# Redesigning an antibody Fv against an archaeal RNase P protein

## The starting design and how it sits

The target is ribonuclease P protein component 2 from Archaea, part of the RNA-based enzyme that trims precursor tRNAs. The binder is an antibody Fv, with a heavy chain (HC) and a light chain (LC). Every structure and outcome here is a model's prediction; none has been tested in the laboratory. Numbering is sequential along each chain.

Target sequence: MKPMLPTLKEKKRYIVFEIISDEKISSILAKKTISDDCLKFLGELGVSRSGLMIISDQFKDNIGIVKANNKYVDEVKTALSLIKKIDNKKVIVNTIGVSGTLKKAKIKFIEKMEAK

Starting design: VH: QVQLQESGPGLVKPSETLSLTCTVSGGSIPRVRVYWGWIRQPPGKGLEWIGSIHYTGLANYNPSLKSRVTISVDTSKNQFSLKMNSMTAADTAVYYCARRRRVYGSSTTKAPGDYFDYWGQGTLVTVSS VL: QSALTQPPSVSGAPGQRVAISCTGSSAIIRSGYYIHWYQQLPRTAPKLLIYGDKPPSSGVPDRFSGSQSGTSASLVITGLQPEDEADYFCQSKGTPFKPPVFGTGTKVTVL

Computed backbone of the complex, before any changes:
Amino acid sequence: MKPMLPTLKEKKRYIVFEIISDEKISSILAKKTISDDCLKFLGELGVSRSGLMIISDQFKDNIGIVKANNKYVDEVKTALSLIKKIDNKKVIVNTIGVSGTLKKAKIKFIEKMEAK
Amino acid sequence: QVQLQESGPGLVKPSETLSLTCTVSGGSIPRVRVYWGWIRQPPGKGLEWIGSIHYTGLANYNPSLKSRVTISVDTSKNQFSLKMNSMTAADTAVYYCARRRRVYGSSTTKAPGDYFDYWGQGTLVTVSS
Amino acid sequence: QSALTQPPSVSGAPGQRVAISCTGSSAIIRSGYYIHWYQQLPRTAPKLLIYGDKPPSSGVPDRFSGSQSGTSASLVITGLQPEDEADYFCQSKGTPFKPPVFGTGTKVTVL
Repeated sequence: MKPMLPTLKEKKRYIVFEIISDEKISSILAKKTISDDCLKFLGELGVSRSGLMIISDQFKDNIGIVKANNKYVDEVKTALSLIKKIDNKKVIVNTIGVSGTLKKAKIKFIEKMEAK
Repeated sequence: QVQLQESGPGLVKPSETLSLTCTVSGGSIPRVRVYWGWIRQPPGKGLEWIGSIHYTGLANYNPSLKSRVTISVDTSKNQFSLKMNSMTAADTAVYYCARRRRVYGSSTTKAPGDYFDYWGQGTLVTVSS
Repeated sequence: QSALTQPPSVSGAPGQRVAISCTGSSAIIRSGYYIHWYQQLPRTAPKLLIYGDKPPSSGVPDRFSGSQSGTSASLVITGLQPEDEADYFCQSKGTPFKPPVFGTGTKVTVL
């Protein structure tokens, strides 16, 4: 059986989000809440089909990145927008932008808070 | 270096709508972790925050002004704007646009703190018949 | 309504130390909130002096420092200079769901 051509592989998108909160949210808490709530809103099938994955090592100062199948970007963005609380405290999860690579997502949509 | 410049009318009649524009140069409006704000100062008085907007369109307003204020962003012109309805004499002030940043501590016990690191020169708006 | 109180004025001779207090209720100022400070020279826009727990902003002399304890914060100017004559404002809060609150302002006069 011949291997599939590279162009037939599943395309991924990187969704940059900010957690708007009166608190600094830990990477662990952000991952847990996003995983739990996206499972609630998308269901097990939706999470599986979207290939939703939180890039935990890129989460800093309430800004993070999720990876998803390009066909499910809008569904994942919608699920993120439905998150209203983290640790029973009000939040808004705002989608900053979407890009085709992690490098572009970081450069285009994320910058150091300490830059002068 | 980032620079901000307010533009708009200096005189507004009572009950009319104020429209101000802030032009950003030396930097770009579409930036994460940066918000764009409006702050006013009545003559001889202190500072009052009006509202702020992120380039994605997410806006927040002073609750006491929220019913009559709209802030918008035009990334293609590198500008953001203030619209304030139903102006009265009490709204006479110098209006500043400013860039809003956020500081995070190393601990989760400290709330993030927003501050305004670059300000426009300000424009006096007088509400008079 | 601003409930973040500063003295209306303070004065000092060149070279002296002056301190500007900033006080309010625990709902507005407390150890869980960062305090920021702004300088407003006559007929100019405010300029950020100190934000968070950081050293003075770039271009701000190191004679400016801030401190905070409980429901009170302080801006200290050591070695007062004639160009320090200005209005000074503290700011508390400014989290996404809690509006920033500016202090009442303090006029510093250099004698």

The binder sits across target strands carrying Glu18, Ile20, Ile63, Asn94 and Ile96, and reaches the loops at Asp22 to Lys24 and Lys60 to Asn62. In CDR-H1, HC Val32 lies against Ile63 and Ile96, HC Arg33 hydrogen-bonds to the backbone of Lys60, and HC Tyr35 hydrogen-bonds to Glu18. CDR-H2 adds HC Tyr55 and Leu58; CDR-H3 covers the Lys24 and Asp61 region. In CDR-L3, LC Thr95, Pro96 and Phe97 meet Ile20 and Asp22.

## Round 1: HC Arg33Tyr and HC Tyr104Arg

Two substitutions are made in the starting design. In CDR-H1, HC Arg33 hydrogen-bonds to the backbone of target Lys60 and rests on Ile63. In CDR-H3, HC Tyr104 lies against Lys24, Asp61 and Asn62. Together the changes are expected to reduce affinity strongly, and the working design stays as it was. The model finds no reliable placement for the variant, so new contacts cannot be read. One likely factor is the loss of the aromatic ring at 104.

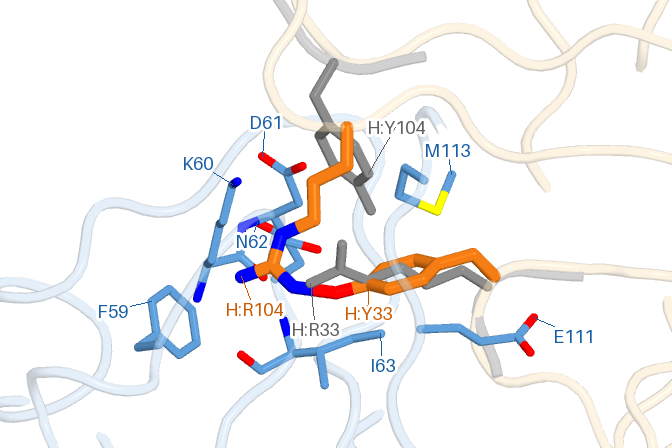
Close-up of HC Arg33Tyr and HC Tyr104Arg, laid onto the earlier design's pose, with old side chains gray, new ones orange and target residues Phe59, Lys60, Asp61, Asn62, Ile63, Glu111 and Met113 blue. Here and below, any dashes link polar atoms that lie close in one sampled model; the discussion ignores those that don't recur across predictions.

## Round 2: HC Arg31Asp and LC Phe97Asn

HC Arg31, in CDR-H1, has no steady target contact at this stage. LC Phe97, in CDR-L3, nestles among target Ile20, Asp22, Lys90, Val91 and Ile92, and its backbone hydrogen-bonds to Asp22. This pair, too, is expected to reduce affinity by a large margin and is not carried forward. Again no dependable pose emerges. Asn is small and polar, probably a poor substitute for an aromatic ring beside Ile20, Val91 and Ile92.

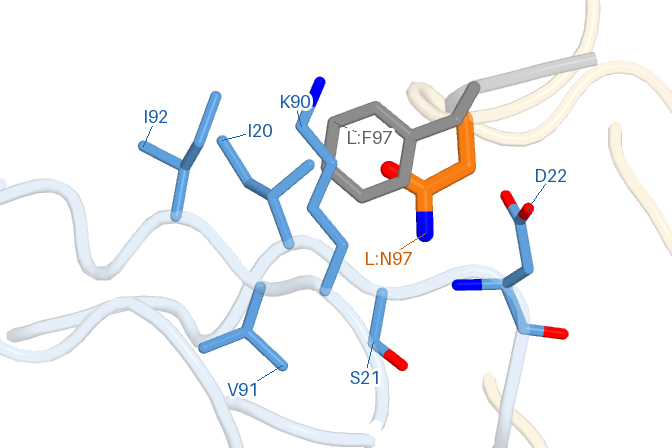
Close-up of LC Phe97Asn, laid onto the earlier design's pose, with target residues Ile20, Ser21, Asp22, Lys90, Val91 and Ile92.

## Round 3: HC Arg101Thr, HC Arg102Lys and HC Ser107Trp

All three positions lie in CDR-H3 and make only marginal contact: HC Arg101 with target Ala115, HC Arg102 with Glu18 and HC Ser107 with Lys24. The combined substitutions are expected to reduce affinity severely, so the working design is unchanged. The variant's placement is too uncertain to interpret, and such slight starting contacts do not explain so large a drop.

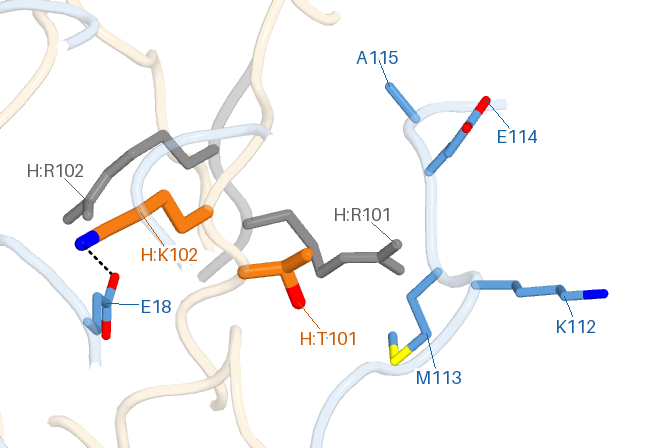
Close-up of HC Arg101Thr and HC Arg102Lys, with target residues Glu18, Lys112, Met113, Glu114 and Ala115.

## Round 4: HC Val32Ile and HC Thr109Arg

HC Val32, in CDR-H1, touches target Ile63 and Ile96; HC Thr109, in CDR-H3, has no steady contact. Making both substitutions is expected to enhance affinity, and both enter the working design. Ile32 keeps its two neighbors, adds Met113 and Glu114, and forms a backbone-to-backbone hydrogen bond with Met113. Arg109 still has no steady contact, while HC Arg31 and Arg99 now hydrogen-bond to the backbones of Lys112 and Lys116. The larger aliphatic side chain at 32 may help, though the pair is not separated.

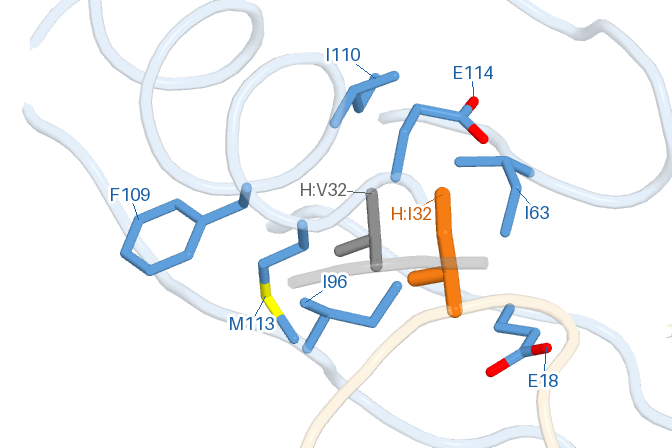
Close-up of HC Val32Ile, with target residues Glu18, Ile63, Ile96, Phe109, Ile110, Met113 and Glu114.

## Round 5: HC Arg101Gly, HC Tyr104Phe and LC Lys98Arg

HC Arg101 grazes target Ala115 and Lys116, HC Tyr104 covers Lys24, Asp61 and Asn62, and LC Lys98, in CDR-L3, brushes Asp22. This trio is expected to reduce affinity and is set aside. Phe104 retains all three contacts, but Gly101 and Arg98 have no steady ones. Elsewhere, HC Arg33 loses a salt bridge with Glu114, and Ile32 loses its backbone bond to Met113. Losing that charge pairing probably costs something, but no single substitution can be blamed.

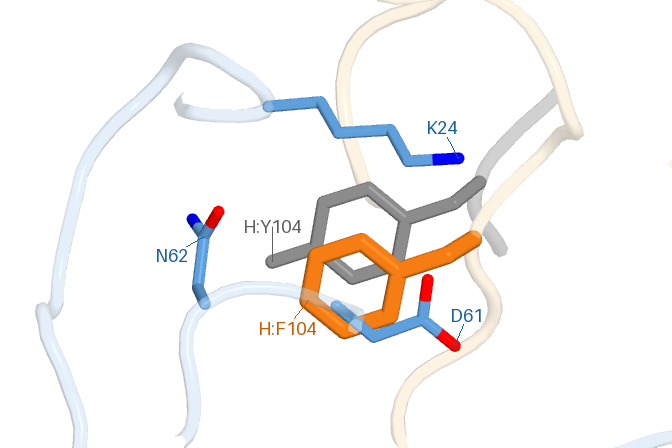
Close-up of HC Tyr104Phe, with target residues Lys24, Asp61 and Asn62.

## Round 6: HC Tyr104Phe, LC Thr95Ser and LC Pro96Ile

HC Tyr104 has the same contacts as before. In CDR-L3, LC Thr95 hydrogen-bonds to target Asp22 and LC Pro96 sits on Ile20 and Ser21. Predicted affinity is essentially unchanged by the three substitutions, and none is adopted. Phe104 covers the same residues, Ser95 keeps the bond to Asp22, and Ile96 keeps Ile20 while its backbone bonds to Asp22. Ser retains Thr's hydroxyl, which probably explains the preserved bond.

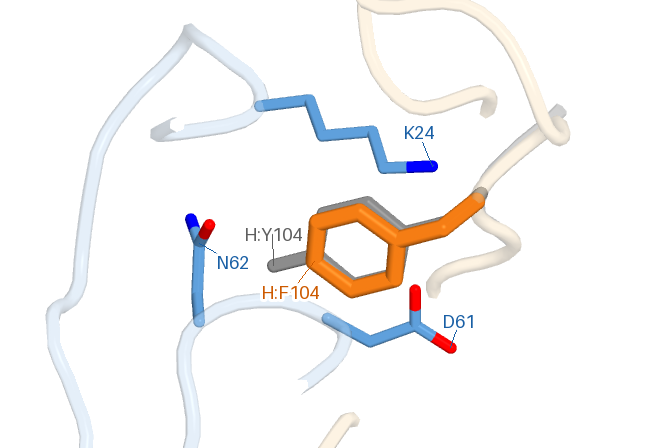
Close-up of HC Tyr104Phe, with target residues Lys24, Asp61 and Asn62.

## Round 7: HC Pro30Phe and LC Phe97Trp

HC Pro30, in CDR-H1, only grazes target Met113, whereas LC Phe97 holds its place among Ile20, Asp22, Lys90, Val91 and Ile92. The double change is expected to reduce affinity, leaving the working design intact. Phe30 moves onto Phe109. Trp97 loses Ile20 and the backbone bond to Asp22, and HC Arg31, Ile32 and Arg99 lose their backbone-directed bonds. Trp is aromatic but bulkier than Phe, so size may matter at 97.

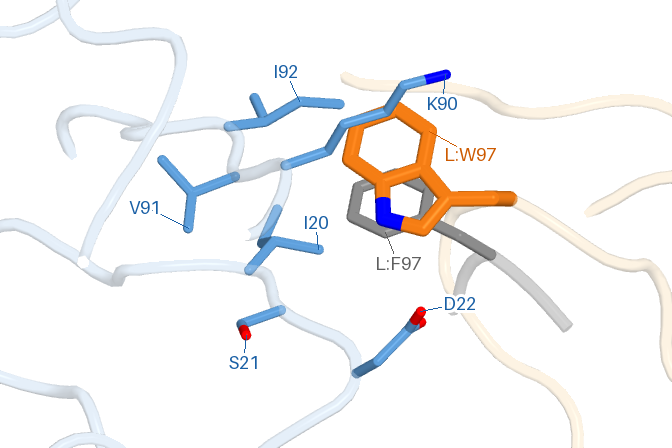
Close-up of LC Phe97Trp, with target residues Ile20, Ser21, Asp22, Lys90, Val91 and Ile92.

## Round 8: LC Thr95Ile and LC Pro96Ile

LC Thr95 hydrogen-bonds to target Asp22, and its neighbor Pro96 touches Ile20 and Ser21. With both replaced by Ile, affinity is predicted to stay about the same, and the substitutions are not kept. Ile95 still touches Asp22 but, lacking a hydroxyl, gives up the hydrogen bond; Ile96 retains only Ile20. That bond therefore appears dispensable in this pairing.

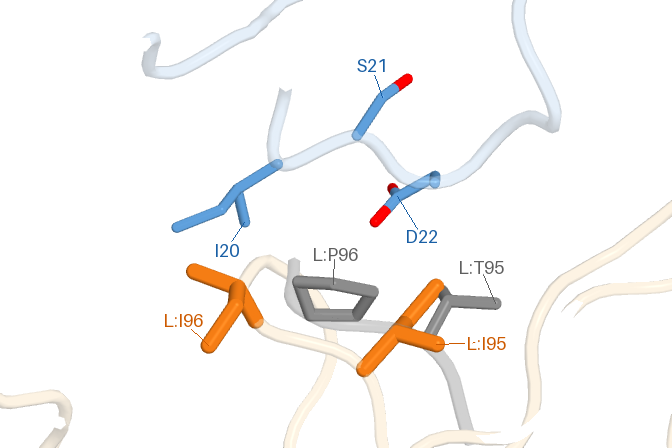
Close-up of LC Thr95Ile and LC Pro96Ile, with target residues Ile20, Ser21 and Asp22.

## Round 9: HC Arg102Trp and HC Tyr104Phe

HC Arg102 grazes target Ser21, and HC Tyr104 again covers Lys24, Asp61 and Asn62. No real change in affinity is expected from this pair, which is not carried forward. Trp102 merely grazes Asp22, while Phe104 matches the tyrosine's contacts. The ring at 104 seems to matter more than its hydroxyl.

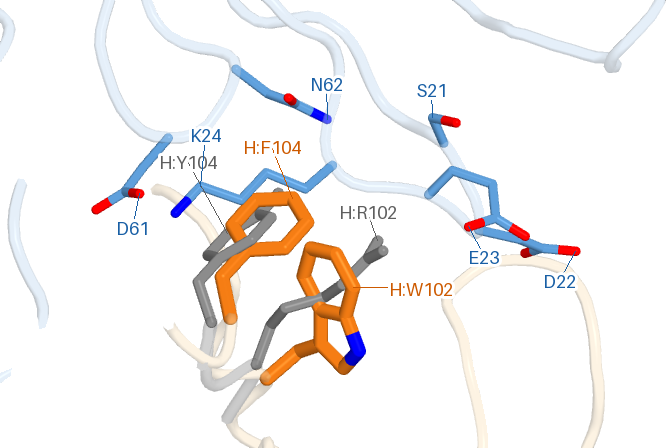
Close-up of HC Arg102Trp and HC Tyr104Phe, with target residues Ser21, Asp22, Glu23, Lys24, Asp61 and Asn62.

## Round 10: HC Arg33Ser and LC Phe97Leu

In the working design HC Arg33 forms a salt bridge with target Glu114, and LC Phe97 fills its usual site around Ile20 and Ile92. Replacing both is expected to reduce affinity, so neither is retained. Ser33 touches Met113 instead. Leu97 keeps Ile20, Asp22 and Ile92 and gains Ser21, but loses Lys90, Val91 and the backbone bond to Asp22. Uncharged Ser cannot replace the salt bridge, a likely part of the cost.

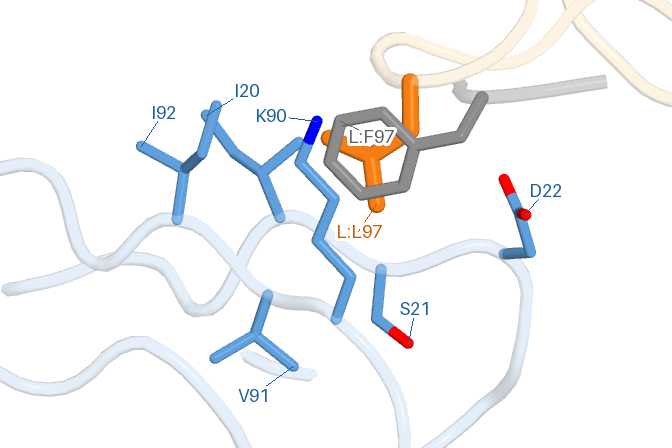
Close-up of LC Phe97Leu, with target residues Ile20, Ser21, Asp22, Lys90, Val91 and Ile92.

## Round 11: HC Arg31Phe and LC Lys98Tyr

HC Arg31 now hydrogen-bonds to the backbone of target Lys112 and lies on Met113 and Ala115; LC Lys98 brushes Asp22. The two substitutions are expected to reduce affinity and are dropped. Phe31 scarcely reaches Glu114, Tyr98 still only brushes Asp22, and HC Ile32 loses its contacts with Met113 and Glu114. Phe has no polar side-chain group to replace arginine's, which may contribute.

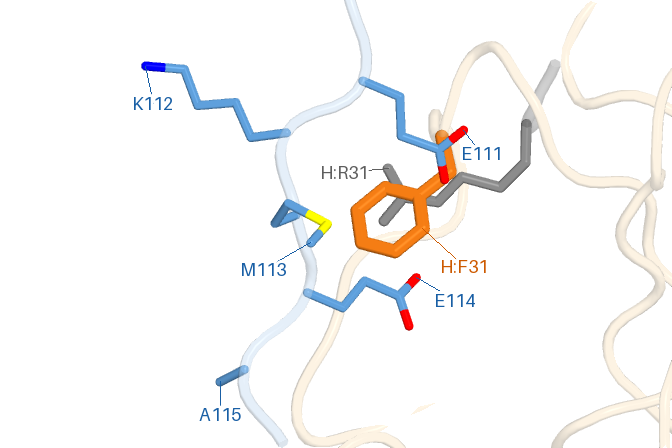
Close-up of HC Arg31Phe, with target residues Glu111, Lys112, Met113, Glu114 and Ala115.

## Round 12: HC His54Tyr, HC Leu58Ile and HC Ala111Leu

In CDR-H2, HC His54 hydrogen-bonds to target Glu18 and HC Leu58 touches Ile20 and Ile92. HC Ala111, in CDR-H3, has no steady contact. As a set, these substitutions are expected to enhance affinity greatly, and all three join the working design. Tyr54 keeps the bond to Glu18 and also covers Glu18 and Ile20; Ile58 retains Ile92 alone, and Leu111 grazes Glu23. The larger aromatic ring at 54 is a plausible contributor, but the three are not tested apart. HC Arg31 loses its bond to Lys112.

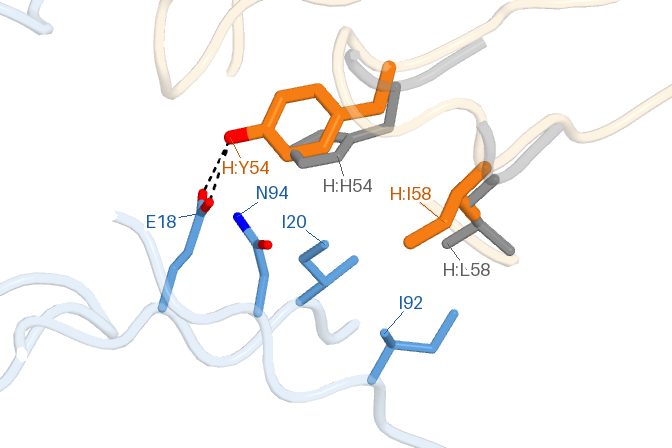
Close-up of HC His54Tyr and HC Leu58Ile, with target residues Glu18, Ile20, Ile92 and Asn94.

## Round 13: HC Gly105Ala and HC Ser106Asp

Both positions are in CDR-H3. The backbone of HC Gly105 hydrogen-bonds to target Lys24, and HC Ser106 lightly touches the same residue. Affinity is predicted to hold level, and the working design is kept. Ala105 preserves the backbone bond, and Asp106 touches Lys24 no more firmly than Ser did. The added negative charge brings no visible new contact with the lysine.

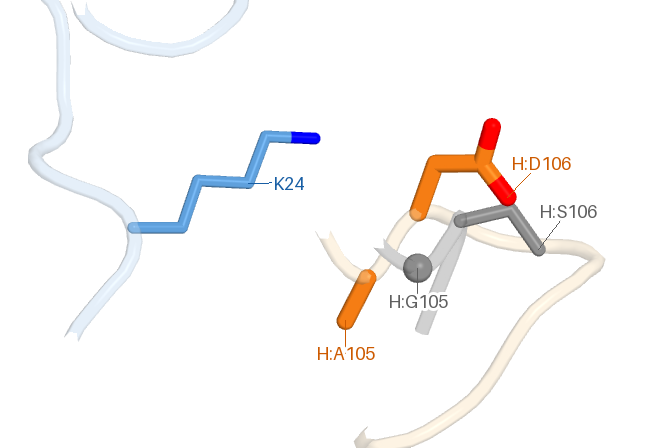
Close-up of HC Gly105Ala and HC Ser106Asp, with target residue Lys24.

## Round 14: HC Val103Tyr and HC Tyr104Phe

HC Val103, in CDR-H3, has no steady target contact; its neighbor Tyr104 covers target Lys24, Asp61 and Asn62. The pair is expected to enhance affinity, and both substitutions are adopted. Tyr103 still makes no steady contact and Phe104 keeps the same three, while HC Arg101 now rests on Ala115. These contacts do not clearly explain the gain.

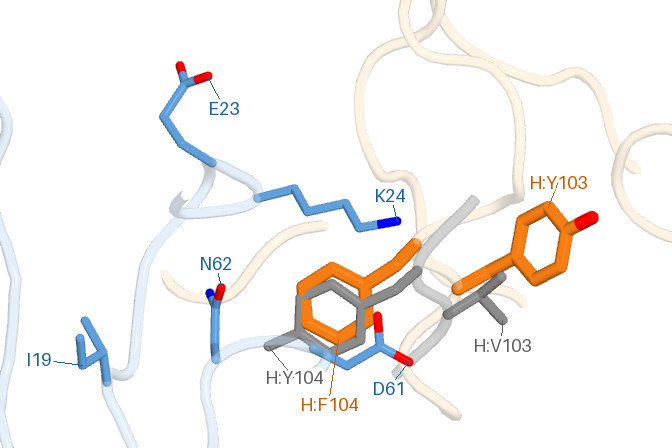
Close-up of HC Val103Tyr and HC Tyr104Phe, with target residues Ile19, Glu23, Lys24, Asp61 and Asn62.

## The best design

The design from round 14 is the overall best, with predicted affinity far above the start. It carries HC Val32Ile, His54Tyr, Leu58Ile, Val103Tyr, Tyr104Phe, Thr109Arg and Ala111Leu.

Final design: VH: QVQLQESGPGLVKPSETLSLTCTVSGGSIPRIRVYWGWIRQPPGKGLEWIGSIYYTGIANYNPSLKSRVTISVDTSKNQFSLKMNSMTAADTAVYYCARRRRYFGSSTRKLPGDYFDYWGQGTLVTVSS VL: QSALTQPPSVSGAPGQRVAISCTGSSAIIRSGYYIHWYQQLPRTAPKLLIYGDKPPSSGVPDRFSGSQSGTSASLVITGLQPEDEADYFCQSKGTPFKPPVFGTGTKVTVL

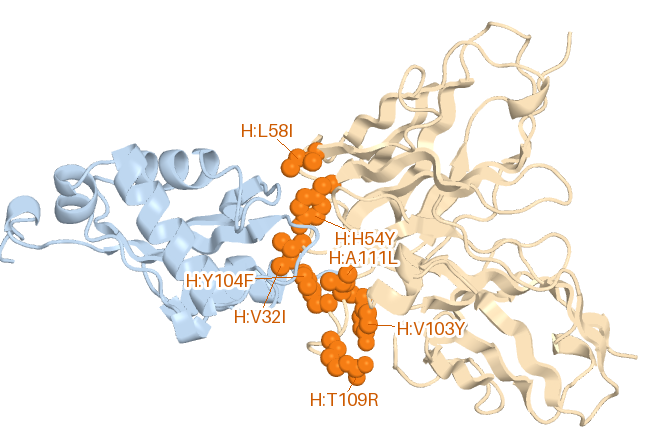
The whole final complex, with the target pale blue, the binder pale orange and the side chains that differ from the start as orange spheres.

## What this target wants from a binder

The predictions favor a snug aromatic side chain at LC 97, beside Ile20, Val91 and Ile92. Asn, Trp and Leu all accompany losses there, though always with a second substitution. At HC 104 a flat ring over Lys24, Asp61 and Asn62 suffices: Phe is tolerated in several combinations, while Arg appears only in a poor one.

On CDR-H1, Ile at HC 32 suits the greasy patch of Ile63, Ile96 and Met113. Arg at HC 33 can pair with Glu114, and its replacements by Tyr and Ser both belong to weaker variants. Arg at HC 31 also looks worth keeping, although its bond to Lys112 is not essential. In CDR-H2, Tyr at HC 54 can serve both Glu18 and Ile20.

LC 95 and 96 and HC 105 and 106 tolerate the modest changes tried. The main things to avoid are a polar or oversized side chain at LC 97 and the loss of positive charge at HC 33. Because substitutions were always grouped, these remain leanings, not isolated effects.